Side-chain edits in a nanobody against an actinomycete carrier domain

The target is a carrier domain-containing protein from Actinomycetes, and the sequence used here may be a single domain of it.

Target sequence: MNASPENAPSADERVLAVLRRTTLEIVPEVAPNSFTPERTLSDLGCNSIDRAEIVTLTMEELDIAVPVHEFHQGMDIGTLAALMRKQL

The binder is a nanobody, a single antibody domain with three variable loops, CDR1, CDR2 and CDR3.

Starting design: QVQLQESGGGLVQAGGSLRLSCTTSGFTVSLFPFSWFRQAPGEEREFVGAIRRKDGSTDYADSVEGRFTISRDNAKNTFYLQMNSLKTEDTAVYYCARVRVLFADLYSEENVNVWGQGTQVTVSS

The two are predicted to dock like this:
């Protein structure tokens, strides 16, 4: 795929896309339509190990570093993405 | 959807060679470690070998070291198990397995999160 500059996803869109793809790769049972900013990864069925893997792989792809202790299990997807977005 | 599908099993004479394939879909293969396991009739499933996600380094059970080789083709989303100098003791169902990213122990099936269906390898004397 070759995107022009005016069609490139925003940083917010890129963070959510990577987070979504990584979630679906780690926990294939997650329904793609259930991944919304208002839900938590725990709501989607991701256990504590799943969530750590999702965050780790997402941060690797985005080339960012957020201390792991800043991610809490009650944090919704929107808040999680915003935390990552701040490091771009 | 995430899938692992083994192929290439069959009947081979002792001393022969066989290459198993594990075709994957629904995920980025280079992000995950993978292991091969095998289970002979009446036995527990045992570790055969593994390939690490980033550097692609490999590790093998003592019983197959020097005879078996794991490789990865990211463009084809496929892992391979090349089995040379086969012995009758290698007769088993062979499983490919995607292992959890954060576990260092690739030897334990406890850390497998996706299994293939298995392919039969039979080594005749």
């Amino acid at each position: 795929m070759n995107a022009s500059p005016e069609n490139a996803p925003s940083a917010d869109e890129r963070v959510l896309a990577v987070l979504r793809r990584t979630t679906l790769e780690i926990v294939p049972e997650v329904a793609p339509n259930s991944f919304t900013p208002e839900r938590t990864l725990s709501d989607l069925g991701c256990n504590s190990i799943d969530r750590a893997e999702i965050v780790t792989l997402t941060m690797e792809e985005l080339d960012i570093a957020v201390p792991v202790h800043e991610f809490h299990q009650g944090m919704d997807i929107g808040t999680l993405a915003a935390l990552m977005r701040k490091q771009l | 959807q995430v899938q692992l599908q083994e192929s290439g099993g069959g009947l081979v004479q002792a001393g022969g060679s066989l290459r198993l394939s594990c075709t994957t879909s629904g995920f980025t293969v280079s992000l995950f470690p993978f292991s091969w396991f095998r289970q002979a009739p009446g036995e527990e499933r045992e570790f055969v070998g593994a390939i690490r996600r980033k550097d692609g380094s490999t590790d093998y059970a003592d019983s197959v070291e020097g005879r078996f080789t794991i490789s990865r083709d990211n463009a084809k989303n496929t892992f391979y198990l090349q089995m040379n100098s086969l012995k009758t003791e290698d007769t088993a169902v062979y499983y490919c397995a995607r292992v959890r990213v954060l576990f260092a122990d690739l030897y334990s099936e406890e850390n497998v999160n996706v299994w293939g269906q298995g392919t039969q390898v039979t080594v005749s004397s």

The site covers two helical stretches of the target, roughly Arg21 to Ile26 and Ile49 to Glu61, with adjoining loop residues. Acidic side chains are plentiful there, interspersed with nonpolar ones such as Ile26, Ile49 and Leu57. Residues are numbered sequentially along each chain, without an antibody numbering scheme.

All structures and effects on binding described here come from computation, not from experiment. Each design makes one edit to the working design, meaning the best so far, and is compared with it.

1. The edit F103V, in CDR3, is predicted to be helpful. The binder's Phe103 only grazes the target's Ile49, and the smaller valine has no lasting contact with the target. The contacts therefore do not explain the gain, though they suggest that the aromatic ring contributes little. Val103 is carried forward.

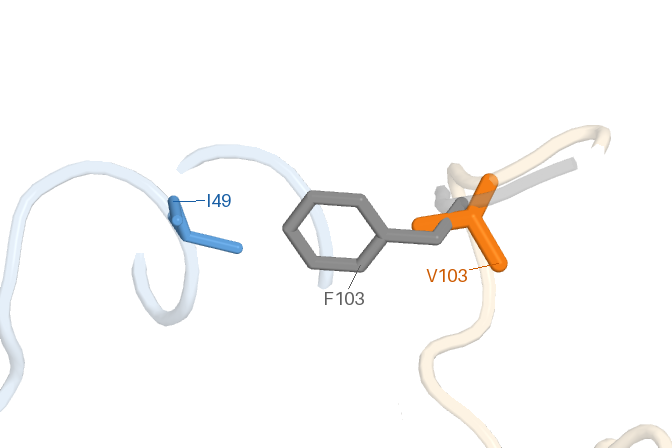
F103V beside the target's Ile49, with the old side chain in gray, the new one in orange and the target residue in blue. In every panel, a dashed line is a polar contact in that particular model; the text follows the consensus of the predictions, so the two can differ.

2. In CDR1, L31R brings a large predicted gain. Leucine at this position makes only marginal contact with the target's Glu25 and Leu57. Arginine forms salt bridges with Glu25 and Glu61, hydrogen-bonds to Thr22 and the backbone of Leu57, and lies against Leu57. Its long side chain and positively charged tip thus link both helical stretches, which probably outweighs any repulsion from the target's nearby Arg21. Arg31 joins the working design.

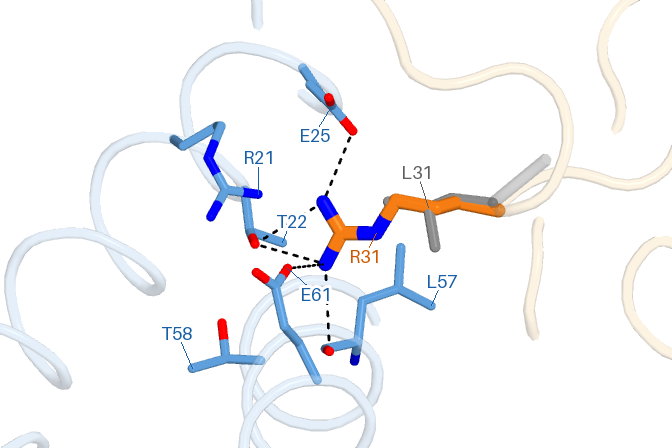
L31R among the target's Arg21, Thr22, Glu25, Leu57 and Glu61.

3. The CDR3 edit L102H is predicted to be very harmful. The binder's Leu102 rests against the target's Ala52, Glu53 and Thr56, while its backbone hydrogen-bonds to Glu53. Histidine still meets Ala52 and Thr56 but loses both interactions with Glu53. A flat, polar ring seems to fit this helix surface less well than a branched aliphatic group, and leucine stays.

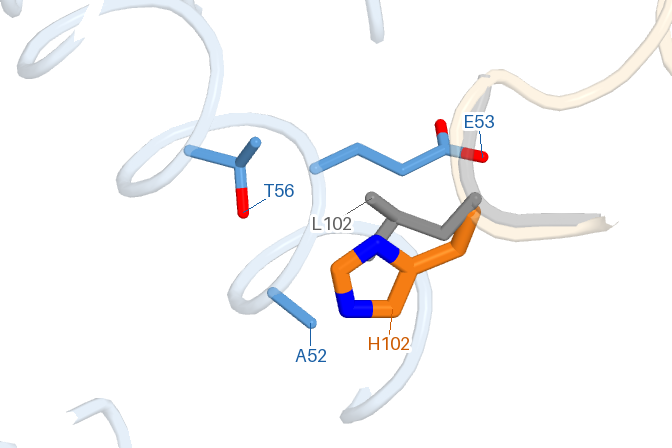
L102H with the target's Ala52, Glu53 and Thr56.

4. At the same position, L102N gives a predicted loss. Asparagine makes hydrogen bonds to the target's Thr56 and the backbone of Ala52, but gives up leucine's packing and the backbone bond to Glu53. Polar groups must shed bound water to pair across an interface, so the new bonds may return too little to cover what is lost. The edit is dropped.

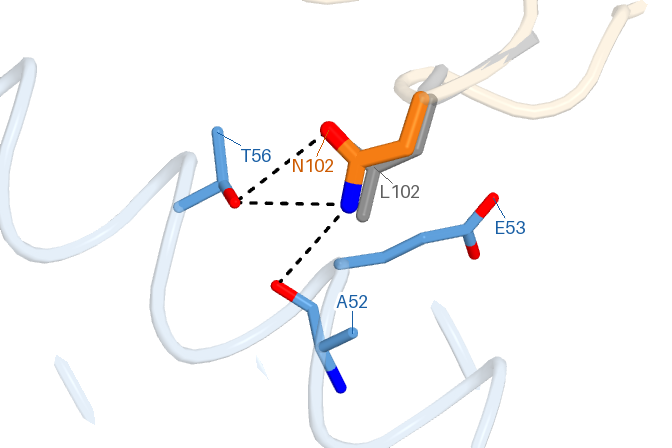
L102N with the target's Ala52, Glu53 and Thr56.

5. The edit F27L, in CDR1, is predicted to be harmless, with no clear benefit. Leucine lies against the target's Glu25 as phenylalanine does, which suggests that this contact needs no aromatic ring. Elsewhere, packing lapses between the binder's Arg31 and the target's Leu57, and between the binder's Arg100 and the target's Glu53, without evident cost. The working design keeps Phe27.

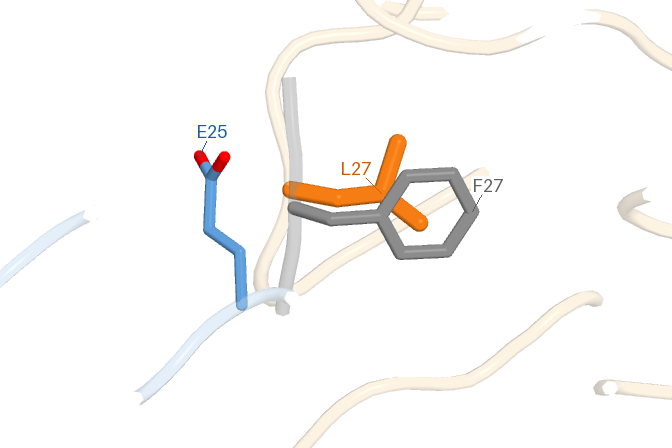
F27L next to the target's Glu25.

6. A large predicted loss follows from L102Y in CDR3. Tyrosine touches the target's Ala52 and Glu53, but lacks leucine's contact with Thr56 and its backbone hydrogen bond to Glu53. The longer, rigid side chain may shift the loop away from the position that allows this bond. Leu102 is retained.

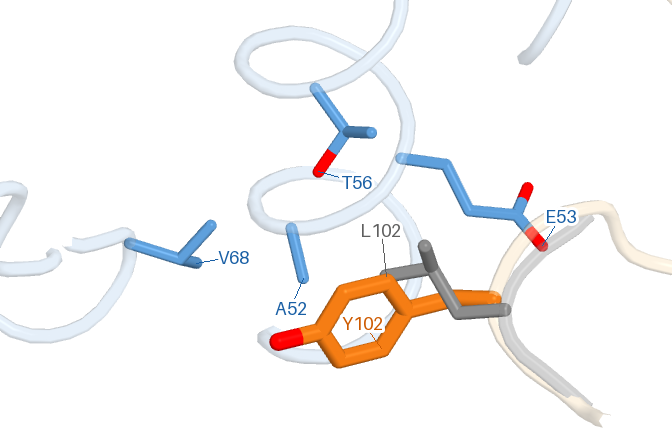
L102Y with the target's Ala52, Glu53, Thr56 and Val68.

7. Also in CDR3, R100Y is predicted to be harmful. In the working design, Arg100 lies along the target's Ile49 and Glu53 and forms salt bridges with Asp50 and Glu53. Tyrosine preserves the packing but, being neutral, forms neither bridge. The comparison points to positive charge as an important part of what this position supplies, and arginine remains.

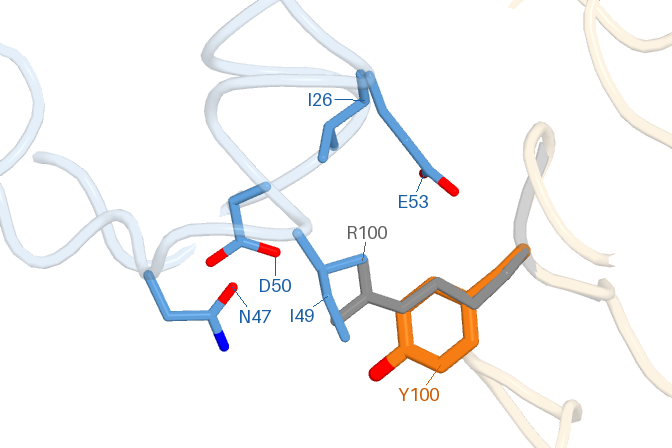
R100Y near the target's Ile26, Asn47, Ile49, Asp50 and Glu53.

8. Toward the end of CDR3, N113R yields a predicted gain. The binder's Asn113 just brushes the target's Ile26, whereas arginine reaches Glu29 in the adjoining loop and forms a salt bridge. The added length and charge appear to bring another acidic residue into the interface. The working design now carries Arg113 along with Arg31 and Val103.

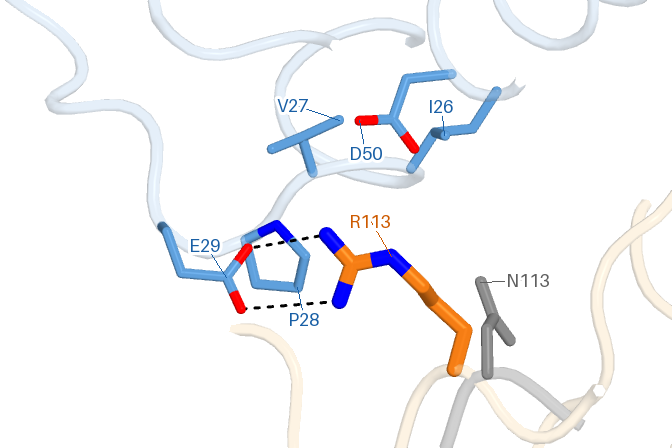
N113R near the target's Ile26, Val27, Pro28, Glu29 and Asp50.

9. The CDR2 edit R53Y results in a predicted loss. The binder's Arg53 has a salt bridge with the target's Glu60. Tyrosine replaces it with a hydrogen bond to the same residue and adds packing against Leu57. As at position 100, a neutral ring seems a poor substitute for a charge facing a carboxylate, even though here it gains a nonpolar contact. Arg53 is kept.

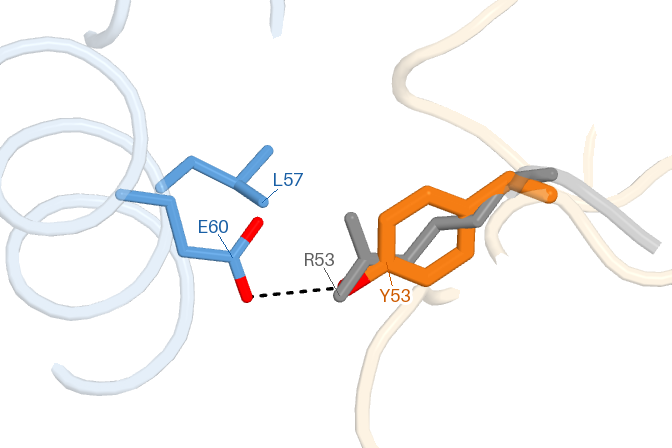
R53Y beside the target's Leu57 and Glu60.

10. Back in CDR1, R31H is predicted to be strongly harmful. Histidine retains only the packing against the target's Leu57. The salt bridges to Glu25 and Glu61 disappear, together with the Thr22 contacts and the bond to the Leu57 backbone. Histidine is shorter than arginine and mostly uncharged at neutral pH, so it probably cannot span the two glutamates. The working design is unchanged.

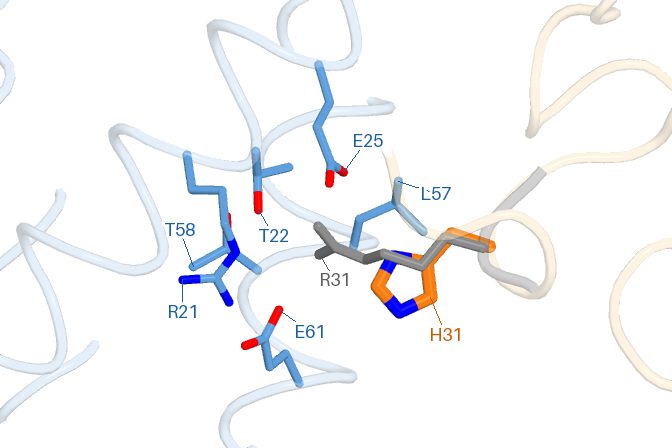
R31H among the target's Arg21, Thr22, Glu25, Leu57 and Glu61.

11. The edit R31N produces a predicted loss. Asparagine scarcely reaches the target's Leu57 and reproduces none of arginine's polar network, presumably for want of length and charge. Neighboring binder residues are affected too: Thr28 loses a hydrogen bond to the target's Glu25, and Phe32 no longer rests against that glutamate. Arg31, which may help to seat the surrounding loop, stays in place.

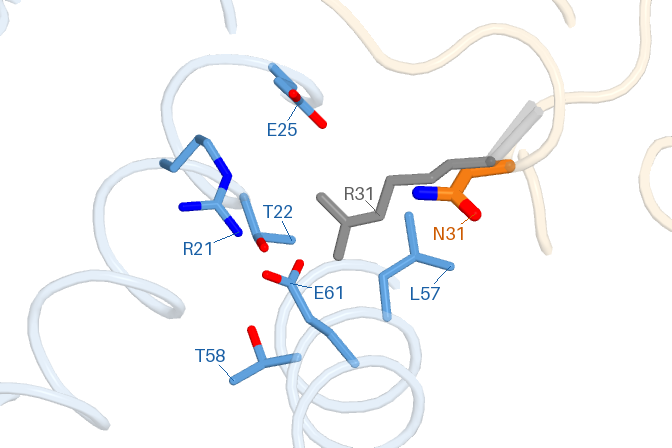
R31N among the target's Arg21, Thr22, Glu25, Leu57 and Glu61.

12. With T28D, also in CDR1, predicted binding is about the same. The binder's Thr28 hydrogen-bonds to the target's Glu25 through both backbone and side chain, and aspartate keeps only the backbone bond. This suggests that the side-chain bond is dispensable, and that a negative charge is tolerated here despite the acidic site. The edit offers no advantage and is not carried forward.

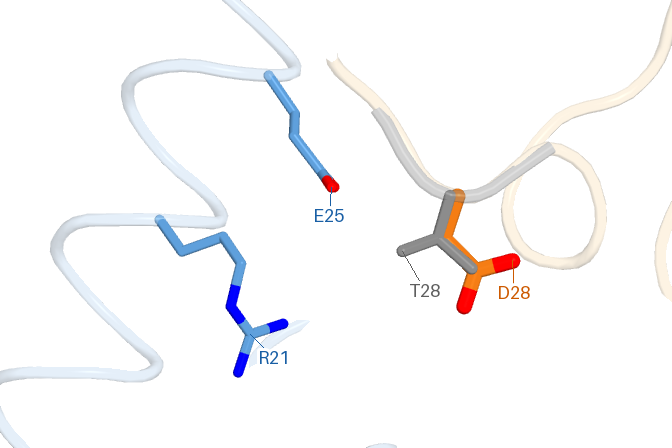
T28D beside the target's Arg21 and Glu25.

13. The CDR3 edit A104R is predicted to be harmless but no help. Neither alanine nor arginine makes a persistent contact with the target. Set beside designs 2 and 8, this result implies that an added positive charge pays off when it can reach an acidic partner, and does little otherwise. Ala104 remains.

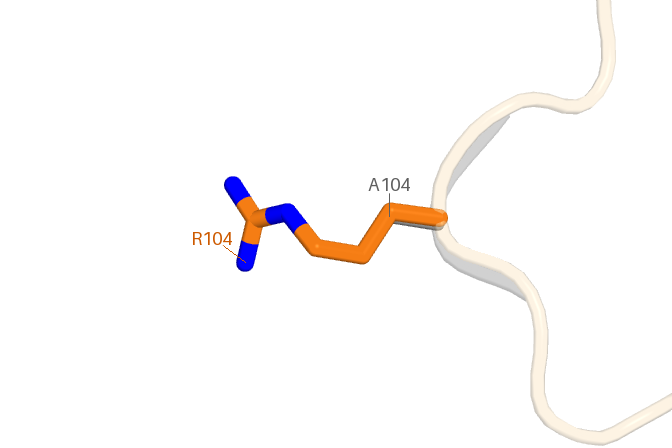
A104R, with no target residue near enough to be drawn.

14. In CDR3, L102F is predicted to be harmful. Phenylalanine lies against the target's Ala52, Glu53 and Thr56, the same residues that leucine touches, but the backbone hydrogen bond to Glu53 is absent. Nonpolar character alone is apparently insufficient. Histidine, asparagine and tyrosine also lose this bond, so leucine's shape may be what lets side chain and backbone engage together. Leucine is again retained.

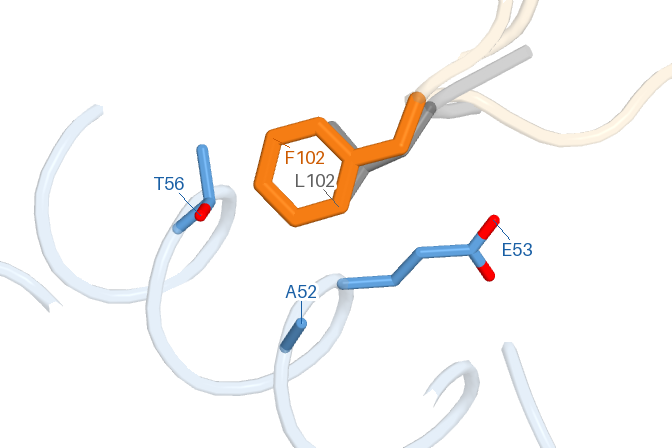
L102F with the target's Ala52, Glu53 and Thr56.

15. The edit L102Y, repeated on a working design that now includes Arg113, again gives a large predicted loss. As in design 6, tyrosine meets the target's Ala52 and Glu53 but forfeits the Thr56 contact and the backbone bond to Glu53. The salt bridge gained elsewhere does not seem to make this position more tolerant, and the edit is discarded.

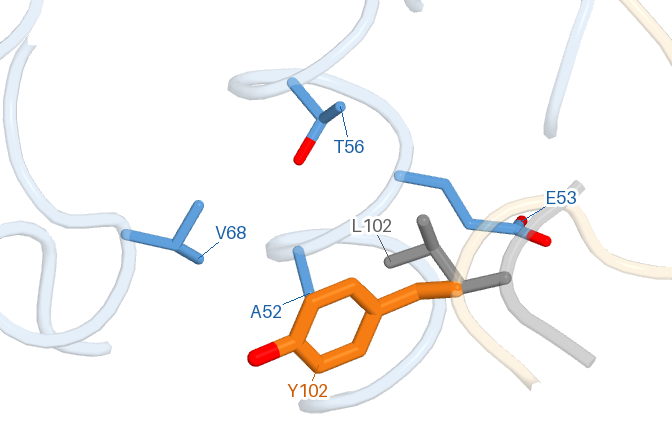
L102Y in the Arg113 design, with the target's Ala52, Glu53, Thr56 and Val68.

16. The CDR3 edit R113F leads to a predicted loss. The salt bridge with the target's Glu29 is gone, and phenylalanine makes only glancing contact with Ile26, much as the original asparagine does. Since both a small polar residue and a large aromatic one fall short of arginine, its advantage probably lies in charge and reach more than in bulk. Arg113 is kept.

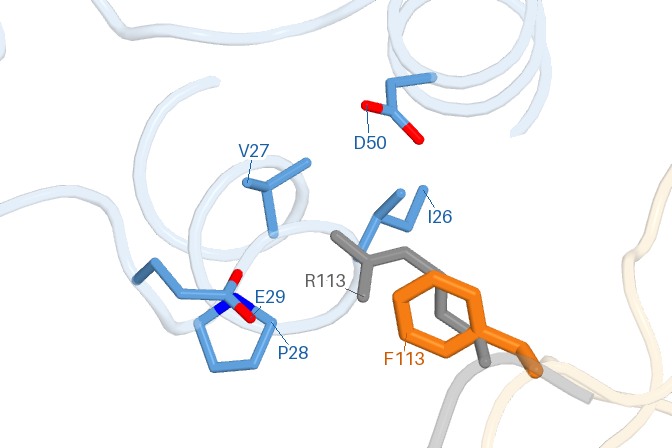
R113F near the target's Ile26, Val27, Pro28, Glu29 and Asp50.

17. The edit R31L, which restores the starting residue in CDR1, is predicted to be very harmful. Leucine only skims the target's Glu25 and Leu57, and all of arginine's salt bridges and hydrogen bonds are lost. The result mirrors design 2 and indicates that Arg31 still matters greatly with Arg113 present. The edit is not adopted.

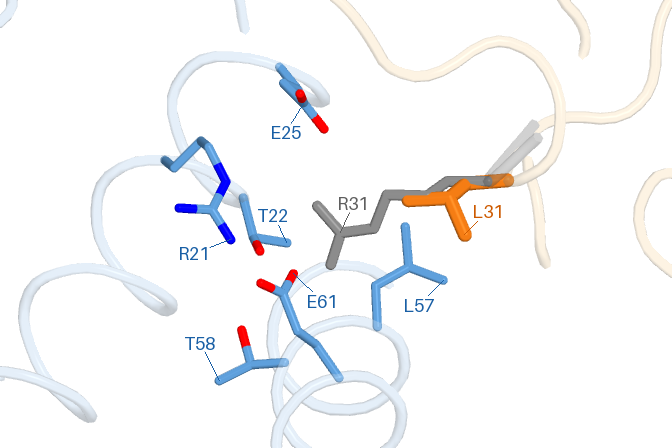
R31L among the target's Arg21, Thr22, Glu25, Leu57 and Glu61.

The best design overall is design 8, which combines L31R, F103V and N113R. It shows a large predicted gain over the starting design, and its interface is modelled with confidence.

Final design: QVQLQESGGGLVQAGGSLRLSCTTSGFTVSRFPFSWFRQAPGEEREFVGAIRRKDGSTDYADSVEGRFTISRDNAKNTFYLQMNSLKTEDTAVYYCARVRVLVADLYSEENVRVWGQGTQVTVSS

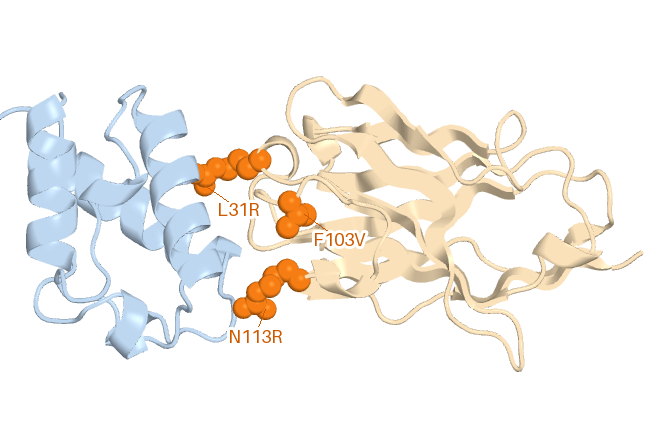
The final complex, with the target in pale blue, the binder in pale orange and the side chains changed by L31R, F103V and N113R as orange spheres.

Against this target, the predictions favor long, positively charged side chains placed opposite particular carboxylates. The clearest case is the binder's Arg31, which joins the target's Glu25 and Glu61. The binder's Arg53 pairs with Glu60, Arg100 with Asp50 and Glu53, and Arg113 with Glu29. Every alternative tried at these four positions is predicted to bind less well, while an arginine without a partner, at position 104, adds nothing evident.

The predictions also favor leucine at binder position 102, where it fits against the target's Ala52, Glu53 and Thr56 and, like its neighbor Val101, offers a backbone hydrogen bond to Glu53. Valine is preferred to phenylalanine at position 103, for reasons the contacts leave open. Positions 27 and 28 are more forgiving, accepting leucine and aspartate respectively. The edits to avoid are those that put a ring or a small polar amide at position 102, or that exchange a salt-bridging arginine for a neutral residue, even one that preserves the packing or makes a hydrogen bond.